Interviewer: The target is a sulfurtransferase from Gammaproteobacteria: MTNQKEETVDEDILKHIAGEQETWSEEEAERIAREEGIQLTDDHWEVIRFLRDYYQEHGQPKYAREVLEALEERFAEKGGRKYLYQLFPKGPVNQGTRIAGLPHPLYTVDPSFGTAE

The starting minibinder is: HFYHLNPEELLAAEDQAFEITAMLEEILEDNDEGSEIFKPHAKEQIEEFKRLFGGSVEGQAYLKELERMYREALAQ

Designer: The structures and binding effects described here, however plausible, are predictions rather than measurements.

Interviewer: In the binder's first helix, Glu19 hydrogen-bonds to target Tyr85 and the backbone of Val93 and Asn94. If E19D were built, would you expect it to outbind the starting design?

Designer: Probably not; it would fall far short, with no reliable pose. Aspartate keeps the charge but may be too short to reach those partners. The start remains the working design.

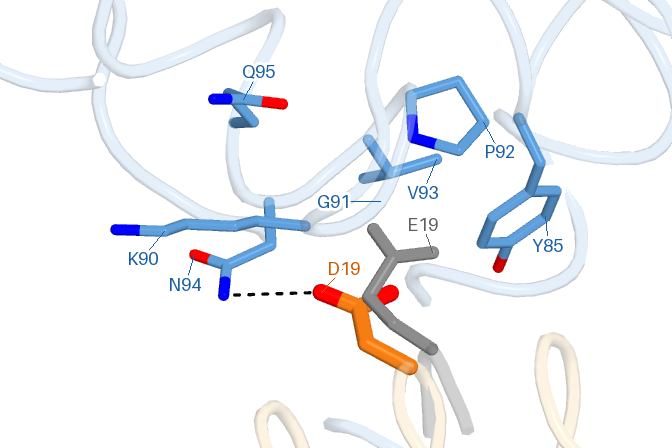
E19D is shown near target Tyr85, Val93 and Asn94, with the old side chain gray, the new one orange and target residues blue. Dashes in these pictures mark polar contacts in a single prediction; the text follows the consensus of the predictions, so the two can differ.

Interviewer: Binder Glu26 rests against target Arg81 and forms a salt bridge with Lys82. Would you expect E26Q to destabilise the complex?

Designer: Yes, the complex is likely destabilised. Its geometry is uncertain, but a neutral amide cannot keep that salt bridge.

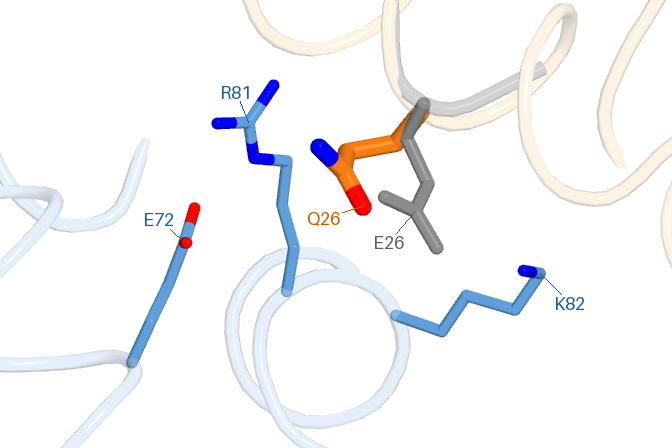
E26Q is laid onto the earlier pose, near target Arg81 and Lys82.

Interviewer: Binder Phe18 lies against target Ala64, Arg65, Leu68 and Thr108. Is F18Y enhancing, neutral or detrimental for predicted affinity?

Designer: Detrimental, by prediction, with no clear placement. The added hydroxyl may be costly to bury in this partly nonpolar patch.

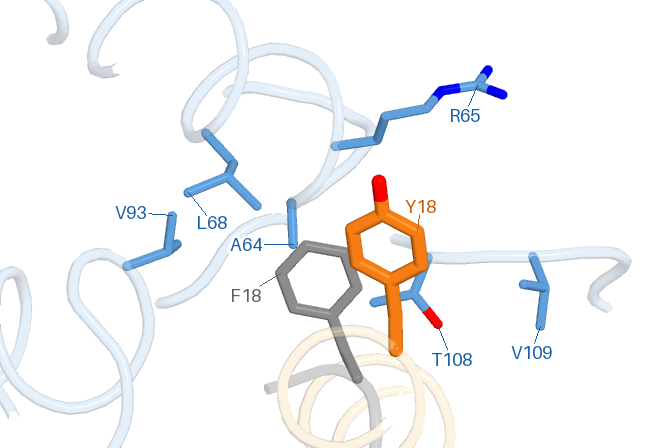
F18Y appears with target Ala64, Arg65, Leu68 and Thr108.

Interviewer: Binder Glu25 forms salt bridges with target Arg65 and Arg81. Would an E25Q candidate beat the working design?

Designer: Probably not; it is predicted to fall short. The pose is unresolved, but losing the charge presumably weakens the attraction to both arginines.

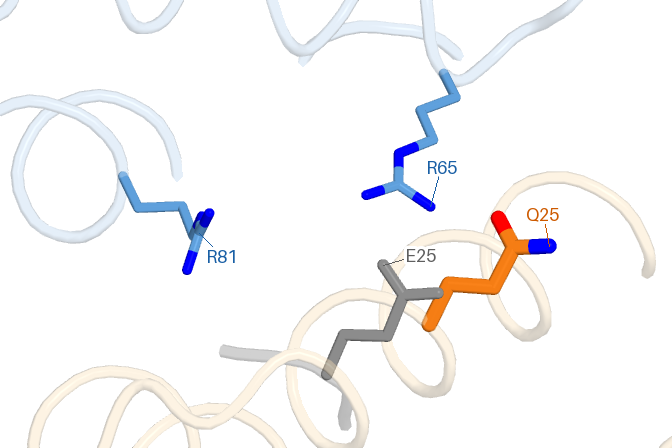
E25Q appears with target Arg65 and Arg81.

Interviewer: Besides its hydrogen bonds, binder Glu19 touches target Lys90 and Gly91. Would you expect E19A to destabilise the complex?

Designer: Yes, likely severely. No dependable pose emerges, and a methyl group could replace neither the side chain's hydrogen bonds nor its reach.

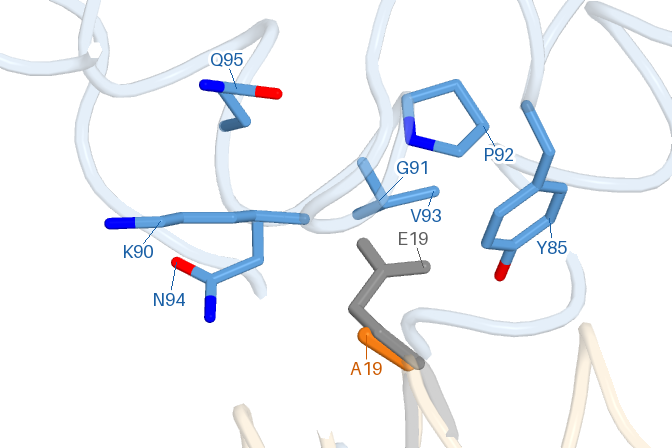
E19A is laid onto the earlier pose, near target Tyr85, Lys90, Gly91 and Asn94.

Interviewer: Binder Gln16 only grazes target Asn94. How would you classify Q16L?

Designer: Detrimental to predicted affinity, leaving the pose uncertain. So slight an original contact doesn't explain the loss.

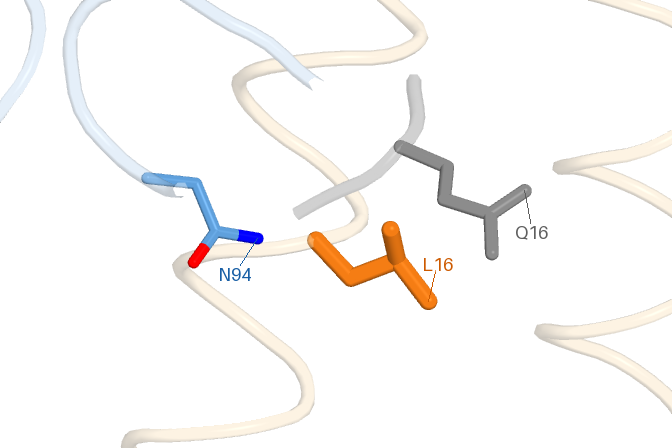
Q16L appears with target Asn94.

Interviewer: E19G removes the binder side chain that reaches target Tyr85, Val93 and Asn94. Is it predicted to bind better than the working design?

Designer: No; it would probably fall short, without a settled pose. Lost hydrogen bonds are a plausible cause, though the contacts don't explain why glycine suffers less than alanine.

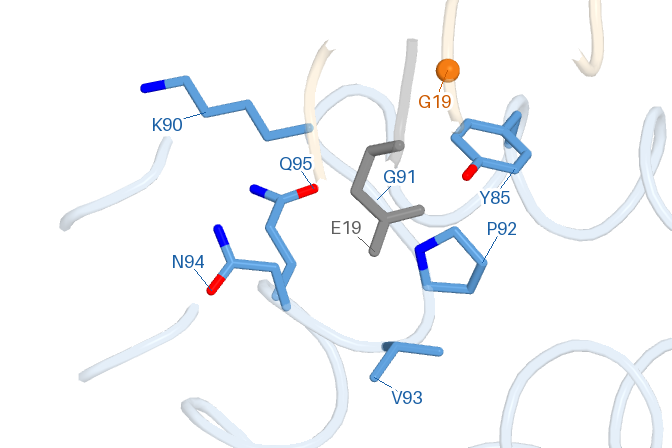
E19G appears with target Tyr85, Val93 and Asn94.

Interviewer: E25K puts lysine where the binder's glutamate pairs with target Arg65 and Arg81. Would that destabilise the complex?

Designer: Yes, the predicted loss is large. The placement is unclear, but reversing the charge probably turns attraction into repulsion, costing more than neutral glutamine does.

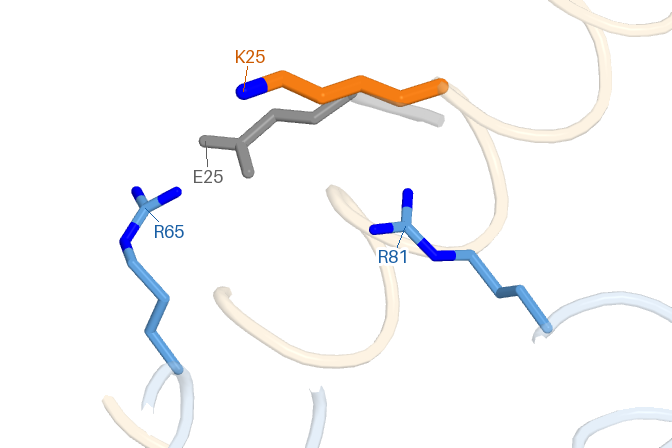
E25K appears with target Arg65 and Arg81.

Interviewer: E19Q puts an amide in place of the binder carboxylate beside target Tyr85, Val93 and Asn94. Enhancing, neutral or detrimental?

Designer: About neutral in the prediction, so the working design keeps Glu19. The pose shifts: Gln19 touches target Ala64 and hydrogen-bonds to Asn94, while binder Asp15 leaves target His104 for Tyr63 and Ala64. Length and hydrogen bonding seem to matter more than charge here.

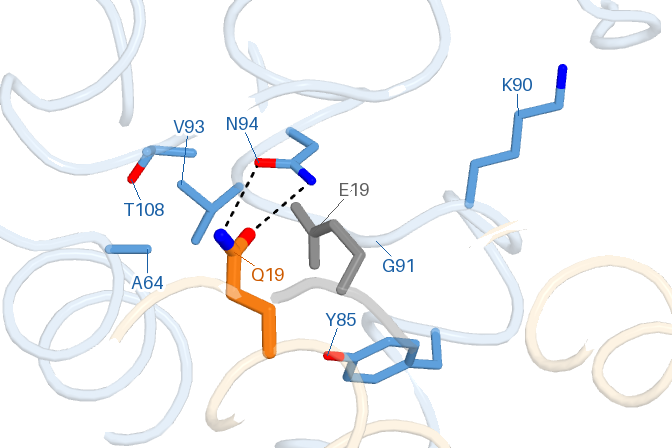
E19Q appears with target Ala64, Tyr85 and Asn94.

Interviewer: E25R replaces the binder's acid facing target Arg65 and Arg81. Would this candidate beat the working design?

Designer: Probably not; it is expected to fall far short, with no trustworthy pose. Like lysine, arginine presumably repels this positive patch.

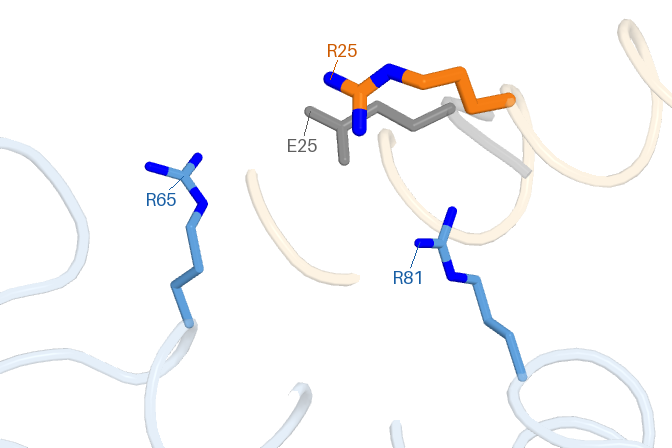
E25R appears with target Arg65 and Arg81.

Interviewer: Would you expect E19T to destabilise the complex, at the binder position that hydrogen-bonds to the backbone of target Val93 and Asn94?

Designer: Yes, it likely would. The structure is uncertain, but threonine's hydroxyl probably sits too near the helix to reach glutamate's partners.

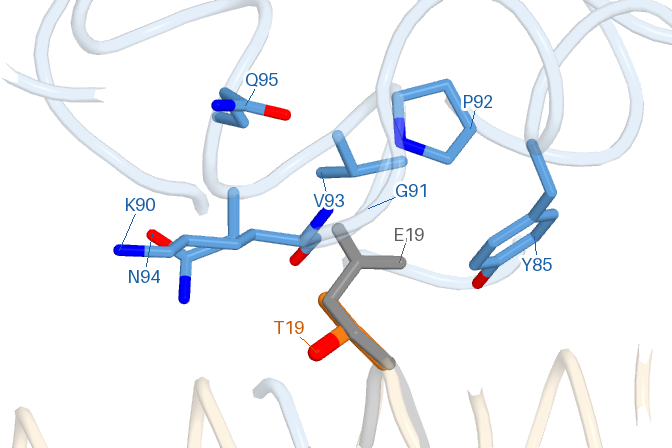
E19T is laid onto the earlier pose, near target Tyr85, Val93 and Asn94.

Interviewer: E26D shortens the binder acid that touches target Arg81 and pairs with Lys82. How would you classify it?

Designer: Strongly detrimental, by prediction, with no firm pose. Since the full-length glutamine loses less, reach and packing may count for even more than charge.

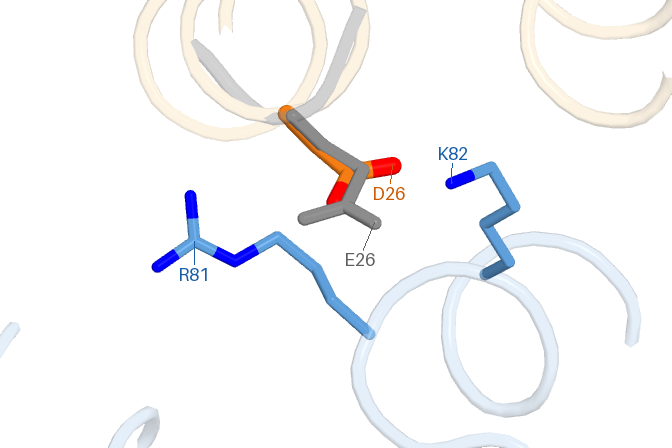
E26D is laid onto the earlier pose, near target Arg81 and Lys82.

Interviewer: Asp15, in the binder's first helix, hydrogen-bonds to target His104 and Thr108. If built, would D15N be expected to outbind the working design?

Designer: Most likely, yes, by a wide margin, and it becomes the working design. In a shifted pose, Asn15 hydrogen-bonds to the backbone of target Lys62 and Ala64 and nestles against Tyr63. Its amide can donate hydrogen bonds, unlike a carboxylate, which may favor this arrangement. Binder Leu11 also meets target Tyr63, while binder Glu19 trades its side-chain bond with target Tyr85 for one with His104.

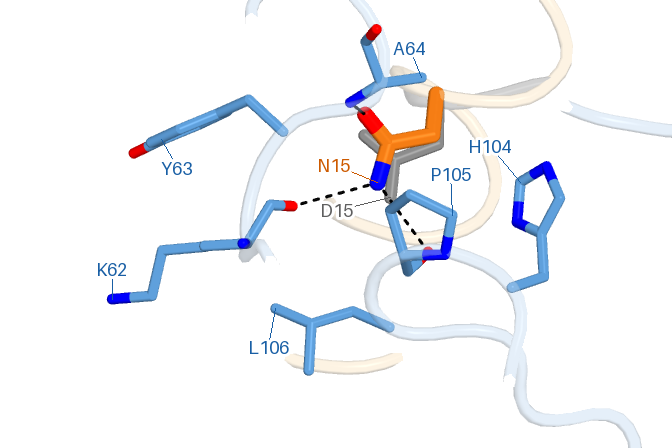
D15N appears with target Lys62, Tyr63, Ala64 and His104, the old binder laid onto the new pose.

Interviewer: Binder Glu25 now pairs with target Arg81 alone. Would you expect E25Y to destabilise the complex?

Designer: Yes, likely by a lot. Tyr25 finds no consistent partner on the target, so apparently nothing compensates for the lost salt bridge.

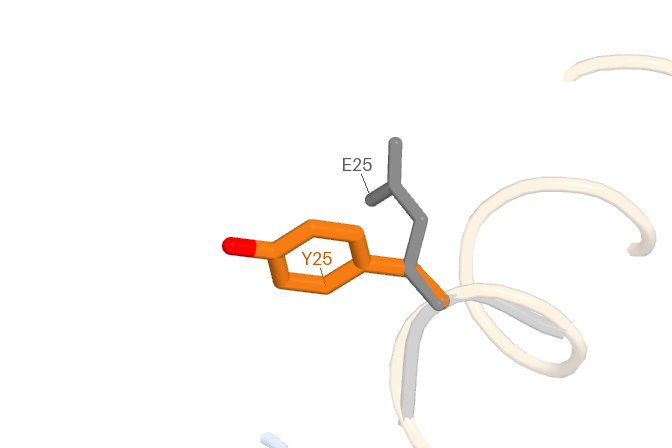
E25Y is shown with the old binder laid onto the new pose and no target residue close enough to draw.

Interviewer: In the binder's second helix, Phe38 sits against target Tyr85 and Pro89. Is F38L enhancing, neutral or detrimental?

Designer: Strongly enhancing, by prediction, so it joins D15N in the working design. Leu38 keeps both partners, and binder Tyr3 and Ala12 now touch target Gly114 and Tyr107, respectively. Binder Met23 gains a backbone hydrogen bond to target Tyr85. The smaller hydrophobic side chain may let the whole binder settle closer.

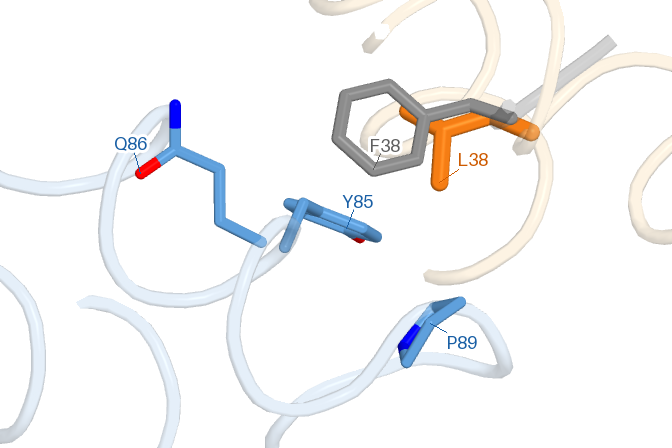
F38L appears with target Tyr85, Gln86 and Pro89.

Interviewer: Binder Asn15 hydrogen-bonds to the target backbone at Lys62 and Ala64. Would N15W beat the working design?

Designer: Probably not; they're predicted to be about even, so Asn15 stays. In a different pose, Trp15 contacts target Ile17, Ala64, Asn94, His104, Pro105, Tyr107 and Thr108. Broad packing by the ring may offset the lost hydrogen bonds.

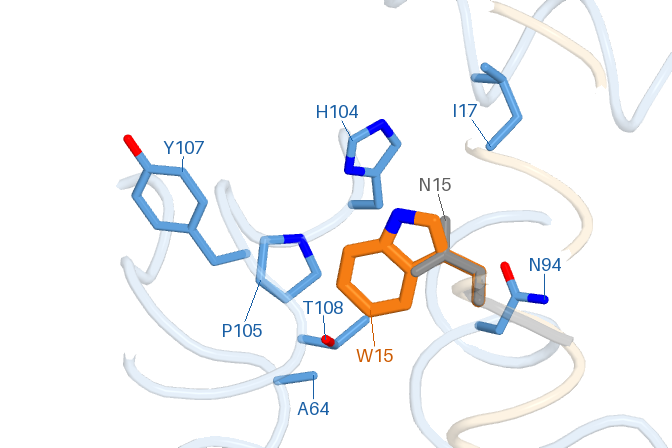
N15W appears with target Ile17, Ala64, His104 and Tyr107, the old binder laid onto the new pose.

Interviewer: Binder Met23 lies against target Tyr85 and Lys90. Would M23R destabilise the complex?

Designer: Yes, the predicted loss is large. Arg23 keeps those contacts and adds hydrogen bonds to the backbone of target Pro89 and Lys90, but binder Gln45 loses its own bond to Lys90, and binder Glu26 and Asp30 lose some packing. A positive charge beside lysine, along with disturbed neighbours, may outweigh the new bonds.

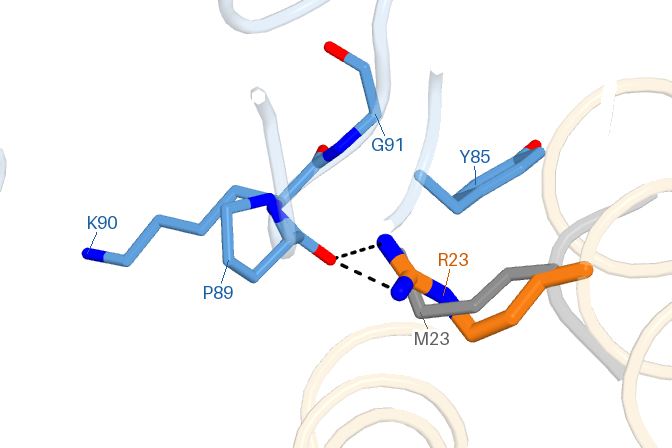
M23R appears with target Tyr85, Pro89 and Lys90.

Interviewer: Gly34, in the binder's second helix, has no consistent target contact. How would you classify G34L?

Designer: Enhancing for predicted affinity, and it is carried forward. Leu34 fits against target Lys82, Tyr85 and Gln86, though binder Asp30 loses its packing against that lysine. Leucine probably covers unused surface and may also steady the helix.

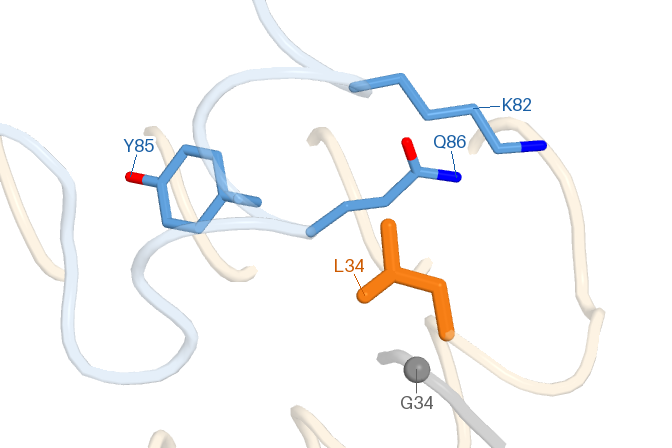
G34L appears with target Lys82, Tyr85 and Gln86.

Interviewer: Which candidate is best overall?

Designer: D15N/G34L/F38L, predicted to bind far better than the start, with a confidently modelled interface: HFYHLNPEELLAAENQAFEITAMLEEILEDNDELSEILKPHAKEQIEEFKRLFGGSVEGQAYLKELERMYREALAQ

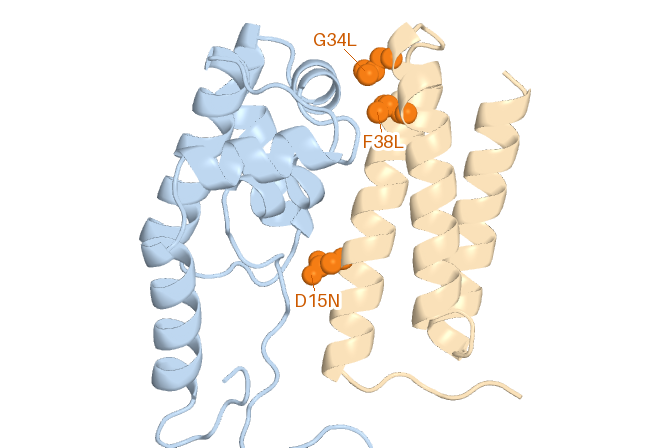
The whole final complex shows the target in pale blue, the binder in pale orange and the side chains changed by D15N/G34L/F38L as orange spheres.

Interviewer: What does this target want from a binder?

Designer: Along the binder's first helix, the predictions favor asparagine at 15 for bonding to the target backbone, though tryptophan does about as well in another pose. They favor phenylalanine over tyrosine at 18, and a long polar side chain at 19, either glutamate or, in the starting background, glutamine. Glutamates at 25 and 26 suit the target's positive patch around Arg81 and Lys82, where binder Asp30 and Asp32 add salt bridges.

Around target Tyr85, they favor nonaromatic hydrophobic side chains on the binder: Met23, Leu34 and Leu38. They disfavor shortening 19 or 26, removing the charge at 25 or 26, leucine at 16, and positive charge at 23 or 25.